Side-chain replacements in a minibinder for a bacterial AAA domain protein

The starting design is a 70-residue minibinder that lays two helices against a largely helical face of an AAA domain protein from an uncultured bacterium. Every structure and binding outcome here is computed rather than measured.

Target: MKLLLGFIGEINSGKDTAAEYLVNKYGAYHIRQSHILDEILGVLGIEVSRRNEIDLGMALRSAFGADTVGKAVEKRLKQSDADIRVVQGIRFQEEFDIIQGMGAKMVYITAPSDMRYERSNKRREKSDDGQQTFTEFTATEKTEPTEVGIPMLGAQADVRICNDGDLDHLYQQLEQLIHGKSNEKN

Starting design: DDDDDDRRERRRRRRRLEQAEPQFIEFLRQFFAARGRDGGGDDDDDDDDDEVRRRAAAFAEYFEENFMDQ

Modelled complex:
Amino acid sequence: MKLLLGFIGEINSGKDTAAEYLVNKYGAYHIRQSHILDEILGVLGIEVSRRNEIDLGMALRSAFGADTVGKAVEKRLKQSDADIRVVQGIRFQEEFDIIQGMGAKMVYITAPSDMRYERSNKRREKSDDGQQTFTEFTATEKTEPTEVGIPMLGAQADVRICNDGDLDHLYQQLEQLIHGKSNEKN
Amino acid sequence: DDDDDDRRERRRRRRRLEQAEPQFIEFLRQFFAARGRDGGGDDDDDDDDDEVRRRAAAFAEYFEENFMDQ
């Protein structure tokens, strides 16, 4: 049985944790769009950073077409024979449309903004980054080009997973996703 | 010109890449200009063009392998 999943979610919604669970338990093939951007930055001799990833991605879309990065992801997905494949980093409608057109189940993984804020500041404390206020955190989500469209894409998803509890709650929802798809086909 | 399917596909791929090469060069010039051109450097324009061309060639090869259809 083959399953292709497209993950959409806000900053610190738990997308990484969900993908890692599927990799570890089911051997899922996991691809992020940032992996492609990081390879290009390497080819260009440019430091890998989140700022450089965003700037490169926007420049590529402007220069070569809005679907350019999405097509590269599609090509990588077609090269994998894994039973479960997970795409992360879907930020724009053109990417959503490509991945959905491959037969993917689109999954919106979200959490309340106050919980995502708490997770962000806890991570920043560990990395010696400066703390943010809640207003600064939410402003980033409303203005960053890679973040502003996430709620609209989430509204189009086939499945919604709310990561507002402990890890067992998230994992139970992922298990329902995996087994519901399989049971429905049979 | 009667190419077989493989030869015809290679010619179309090469032509798409050749048509895109000036676009890669312009893309890189804009991208590097945005990142830190202060207007006070000692670099020659020829040196900047050579660096852009080398990176454009490497990027074009990566782009062909990873973005373009076979």
């Amino acid at each position: 049985m083959k399953l292709l999943l497209g993950f959409i979610g806000e900053i610190n919604s738990g997308k990484d944790t969900a993908a890692e669970y599927l990799v570890n338990k089911y051997g899922a093939y996991h691809i992020r769009q940032s992996h492609i951007l990081d390879e290009i930055l390497g080819v260009l001799g440019i430091e890998v950073s989140r700022r450089n990833e965003i700037d490169l991605g926007m420049a590529l879309r402007s220069a070569f077409g809005a679907d350019t990065v999405g097509k590269a992801v599609e090509k990588r997905l077609k090269q994998s024979d894994a039973d479960i494949r997970v795409v992360q980093g879907i930020r724009f409608q053109e990417e959503f449309d490509i991945i959905q057109g491959m037969g993917a189940k689109m999954v919106y993984i979200t959490a309340p903004s106050d919980m995502r804020y708490e997770r962000s500041n806890k991570r920043r404390e560990k990395s010696d980054d400066g703390q943010q206020t809640f207003t600064e955190f939410t402003a980033t989500e409303k203005t960053e080009p890679t973040e502003v469209g996430i709620p609209m894409l989430g509204a189009q998803a086939d499945v919604r997973i709310c990561n507002d509890g402990d890890l067992d709650h998230l994992y139970q929802q992922l298990e329902q996703l995996i087994h519901g798809k399989s049971n429905e086909k049979n | 010109d009667d190419d077989d399917d493989d030869r015809r596909e290679r010619r179309r791929r090469r032509r798409r890449l050749e048509q895109a090469e000036p676009q890669f060069i312009e893309f890189l010039r804009q991208f590097f200009a945005a990142r830190g051109r202060d207007g006070g450097g000692d670099d020659d324009d020829d040196d900047d063009d050579d660096e852009v061309r080398r990176r454009a060639a490497a990027f074009a090869e990566y782009f062909e392998e990873n973005f373009m259809d076979q």

The binder's first helix sets F24, F27, L28, F31 and F32 on a mostly hydrophobic patch that includes target L44, I46, L56, L60 and F64. Its second helix adds F59, Y62, F63 and F67, while hydrogen bonds near its end reach target K75 and R76. Each step alters the binder and is compared with the current lead, initially the starting design.

Step 1. After F63L+M68L, how well does this binder bind? Result: Probably less well than before. F63 lies against target F64 and T68, and the M68 backbone hydrogen-bonds to target K75. The variant has no reliable placement. Leucine keeps that backbone, so losing the aromatic ring is the likelier cause.

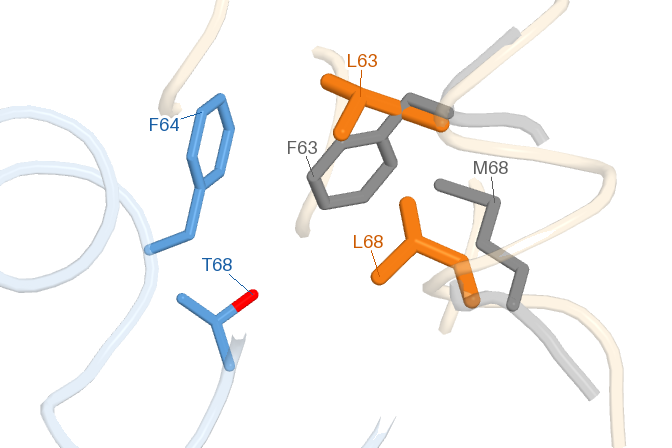
F63L+M68L near target F64 and T68, with old side chains gray, new ones orange and target residues blue. Each close-up shows one of several predicted models, with close polar atoms joined by dashes; the text goes by what most predictions agree on, which may be fewer bonds.

Step 2. What is the verdict on E65Y+N66Q? Result: Predicted to be detrimental. The E65 backbone bonds to target K75, and N66 to target R76. The variant cannot be positioned with confidence. Removing an acid near these basic residues may hurt, as may lengthening the amide.

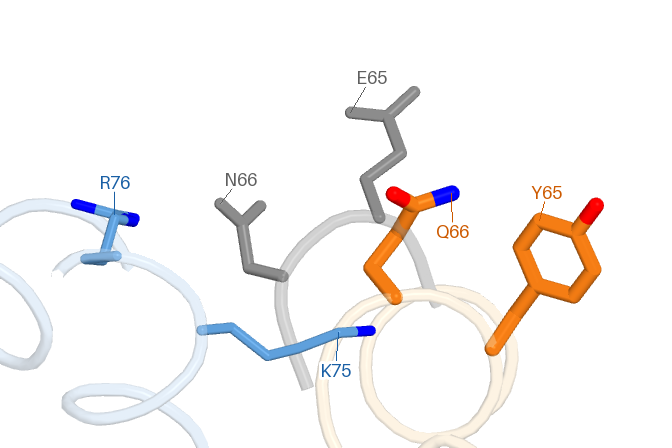
E65Y+N66Q near target K75 and R76.

Step 3. Briefly, what does E9R+E64Y do to binding? Result: It is predicted to improve it, and becomes the current lead. Position 9 makes no lasting contact either way, and position 64 only grazes target K75 with either side chain. These contacts do not explain the gain.

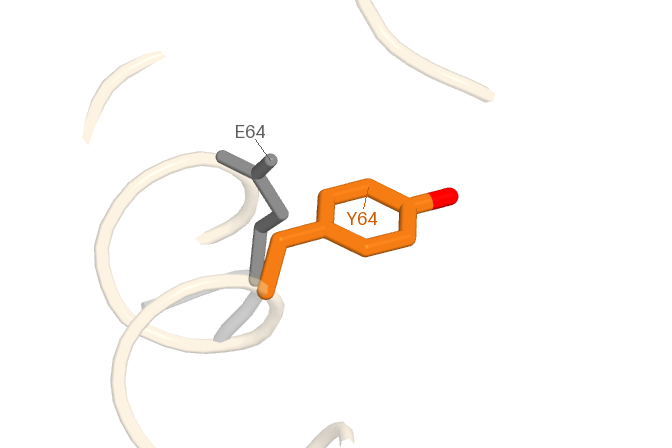
E64Y, with no target residue close enough to draw.

Step 4. How well does the binder hold after R35N+R55S+N66W+F67Y? Result: Probably far less well, with no dependable pose. In the current lead, R35 bonds to target N52 and D55, R55 rests on target L44, N66 bonds to target R76, and F67 covers target I36, I40, T68 and A72. Asparagine cannot supply R35's salt bridge and serine has little reach, but blame cannot be divided.

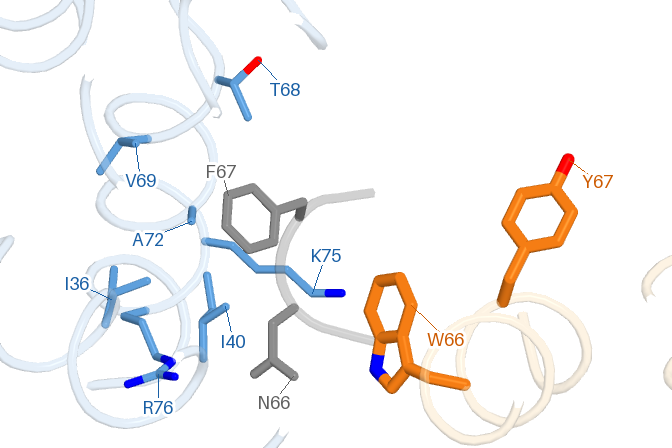
F67Y and N66W overlaid on the earlier pose, near target I36, I40, T68, A72, K75 and R76.

Step 5. The verdict on F27L+R55E? Result: Strongly detrimental in the prediction, which leaves the placement uncertain. F27 spans target L56, A59, L60, A63 and F64, a surface leucine may underfill. Glutamate also reverses the charge beside target L44, so either replacement could be responsible.

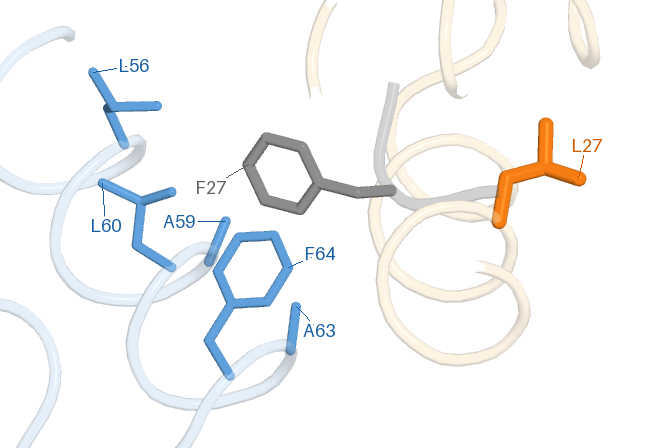
F27L near target L56, A59, L60, A63 and F64.

Step 6. How does Q23N+F31M affect binding? Result: It is expected to impair it greatly. Q23 touches target F64, and F31 lies across target I46, D55, L56 and A59. No trustworthy pose remains, perhaps because asparagine is shorter and flexible methionine lacks the ring's flat face.

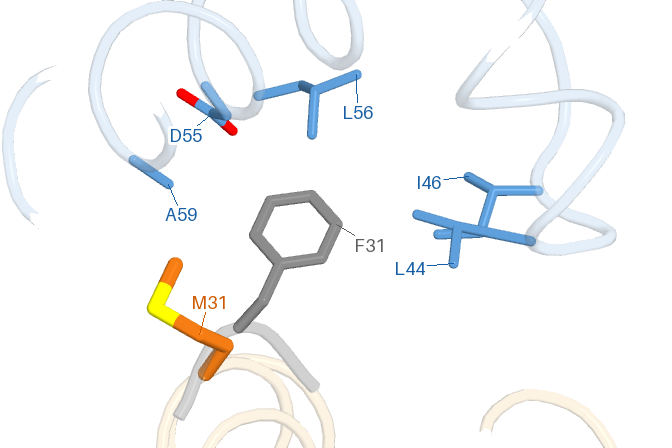
F31M overlaid on the earlier pose, near target L44, I46, D55, L56 and A59.

Step 7. After F31L+R35H+R55F+F59I, how well does it bind? Result: Probably much less well, and its position is unresolved. The replacements shrink F31 and F59, which contacts target I40, L44, L60 and F64, and give up both arginines' charges. Staying hydrophobic at 31 and 59 may not be enough, though neither is tested alone.

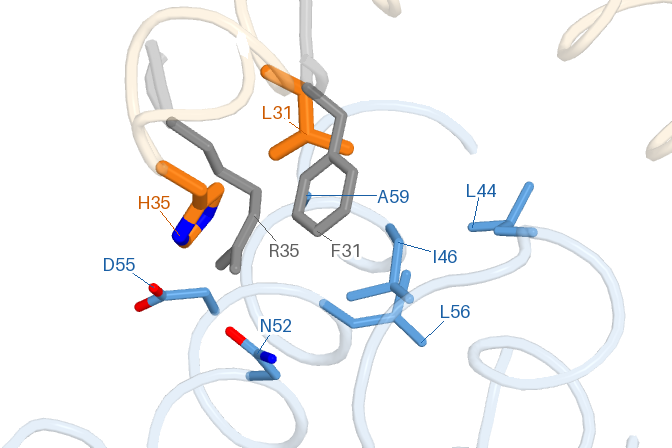
F31L and R35H overlaid on the earlier pose, near target L44, I46, N52, D55, L56 and A59.

Step 8. What is the verdict on Q23W+F27W? Result: Predicted to be highly detrimental, with no credible pose. Both original residues touch target F64, where two tryptophans may crowd each other. Together with step 5, this suggests that phenylalanine is about the size position 27 needs.

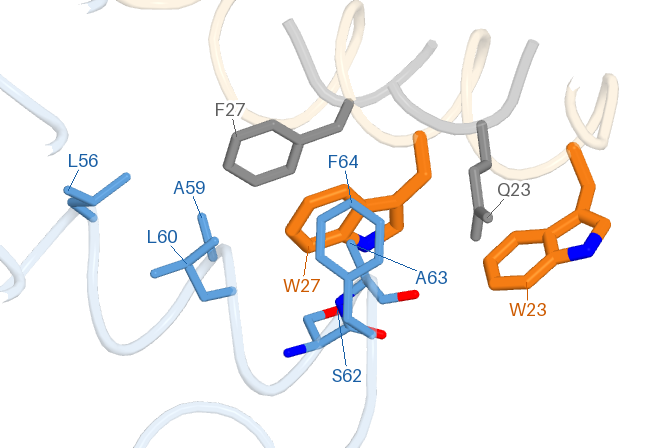
Q23W+F27W overlaid on the earlier pose, near target L56, A59, L60, A63 and F64.

Step 9. What does F63L+E65L do to binding? Result: It is predicted to impair it severely. Neither the contact of 63 with target F64 and T68 nor the backbone bond of 65 to target K75 can be confirmed. F63L also appears in step 1, which casts suspicion on it, although step 2 implicates E65 too.

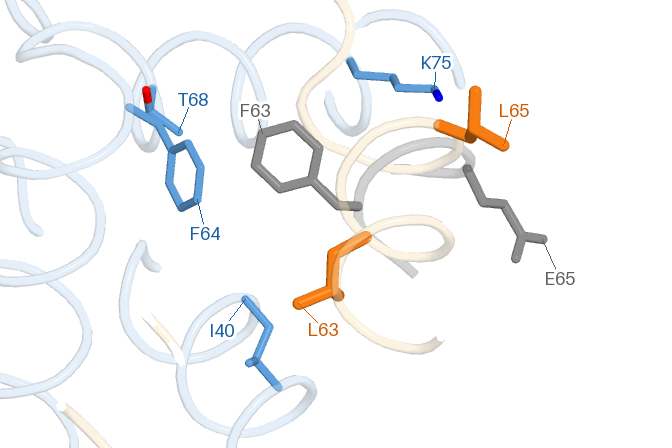
F63L+E65L near target I40, F64, T68 and K75.

Step 10. How well does it bind after R55K+Q70D? Result: Probably better, making this the current lead. K55 keeps arginine's contact with target L44 and restores a hydrogen bond to that residue's backbone, seen in the starting design. Lysine's long stem and charged tip plausibly suit this spot. Binder F59 loses touch with L44, and position 70 has no steady partner before or after.

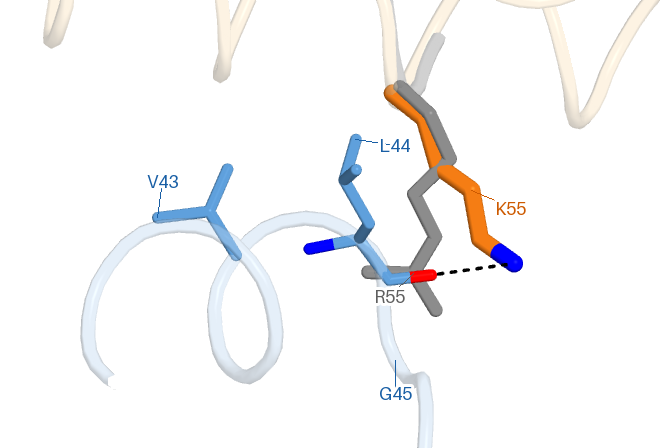
R55K near target V43, L44 and G45.

Step 11. The verdict on L28Y+Y62M? Result: Strongly detrimental by prediction. Y28 still touches target L44. M62 keeps contact with target E39 and I40 and adds V43, but loses tyrosine's hydrogen bonds to target E39 and R76. Binder F31 and F59 gain contacts with target L41 and L44, respectively. The extra packing apparently cannot offset the missing hydroxyl or the added bulk at 28.

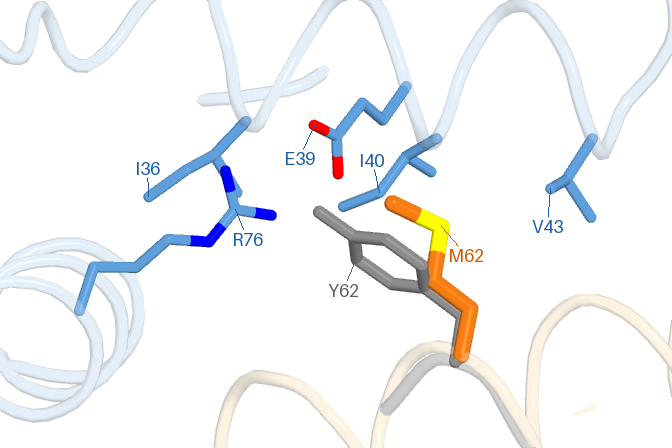
Y62M near target I36, E39, I40, V43 and R76.

Step 12. How does R35K+F67I affect binding? Result: It is expected to improve it, and is carried forward. K35 keeps the hydrogen bond to target N52 and regains the salt bridge to target D55, which R35 no longer makes in the preceding lead. I67 retains target T68 but gives up I36, I40 and A72. The charge pairing may outweigh that loss.

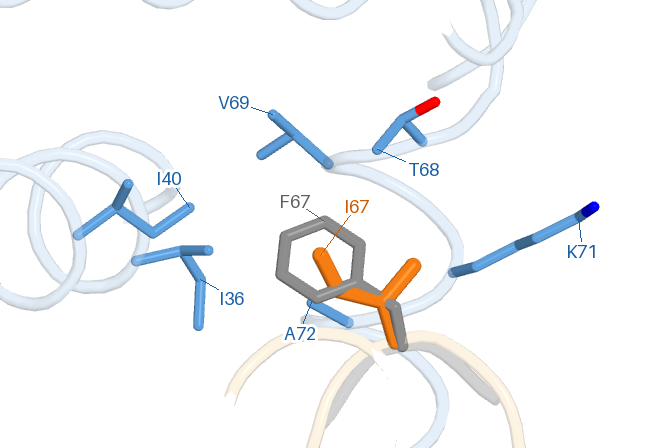
F67I near target I36, I40, T68, V69, K71 and A72.

Step 13. After R11E+A20M+R37L+D48I, how well does it bind? Result: Probably better, so this becomes the current lead. Loop residue L37 meets target I46, where arginine had no stable contact, while positions 11, 20 and 48 still have none. Binder F27 and F63 regain target L56 and T68, respectively. Extending the hydrophobic cover is a plausible, unisolated cause.

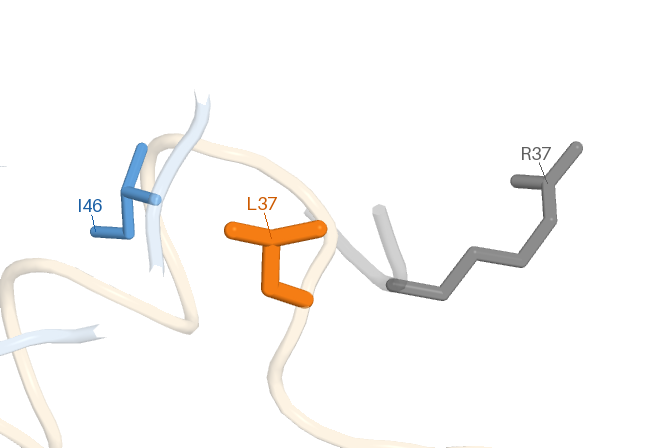
R37L near target I46.

Step 14. What is the verdict on R13K+R16I? Result: Predicted to be neutral, so the current lead stays. Neither position engages the target steadily before or after. Binder F31 gains target L44, while F63 loses target T68.

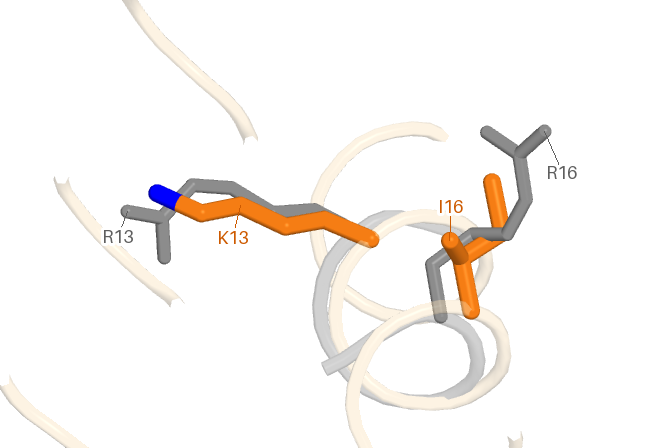
R13K+R16I, with no target residue close enough to draw.

Step 15. What does D3T+D42P do to binding? Result: No appreciable effect is predicted, and it is not kept. Both positions lack persistent target contacts with either side chain.

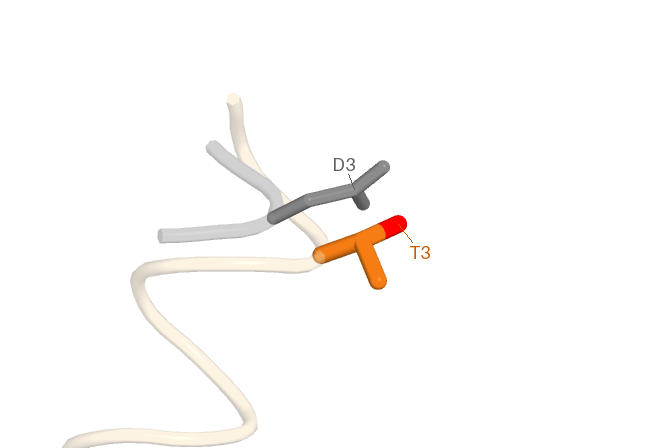
D3T, with no target residue close enough to draw.

The best design comes from step 13 and carries E9R+R11E+A20M+R35K+R37L+D48I+R55K+E64Y+F67I+Q70D. It is predicted to bind far better than the start, through a confidently modelled interface in which D70 also forms a salt bridge with target K75.

Final design: DDDDDDRRRRERRRRRLEQMEPQFIEFLRQFFAAKGLDGGGDDDDDDIDDEVRRKAAAFAEYFYENIMDD

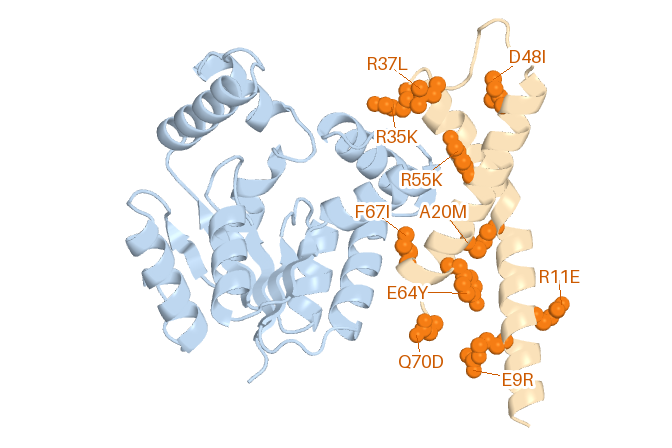
The whole final complex, with the target pale blue, the binder pale orange and side chains that differ from the start as orange spheres.

For this target, the predictions favor phenylalanines at binder positions 27, 31, 59 and 63, covering the hydrophobic face around target I40, L44, I46, L56, L60 and F64. Leucines at 28 and 37 extend that cover, and isoleucine suffices at 67.

Around the rim, they favor lysine at 35 for target N52 and D55, lysine at 55 for target L44, tyrosine at 62 for target E39, and asparagine at 66 for target R76, with E65 and D70 near target K75. They disfavor shrinking the central rings, crowding target F64 with tryptophans, removing the positive charges at 35 and 55, and trading hydrogen bonds for extra packing. Because every replacement is tested in combination, each of these preferences remains an inference.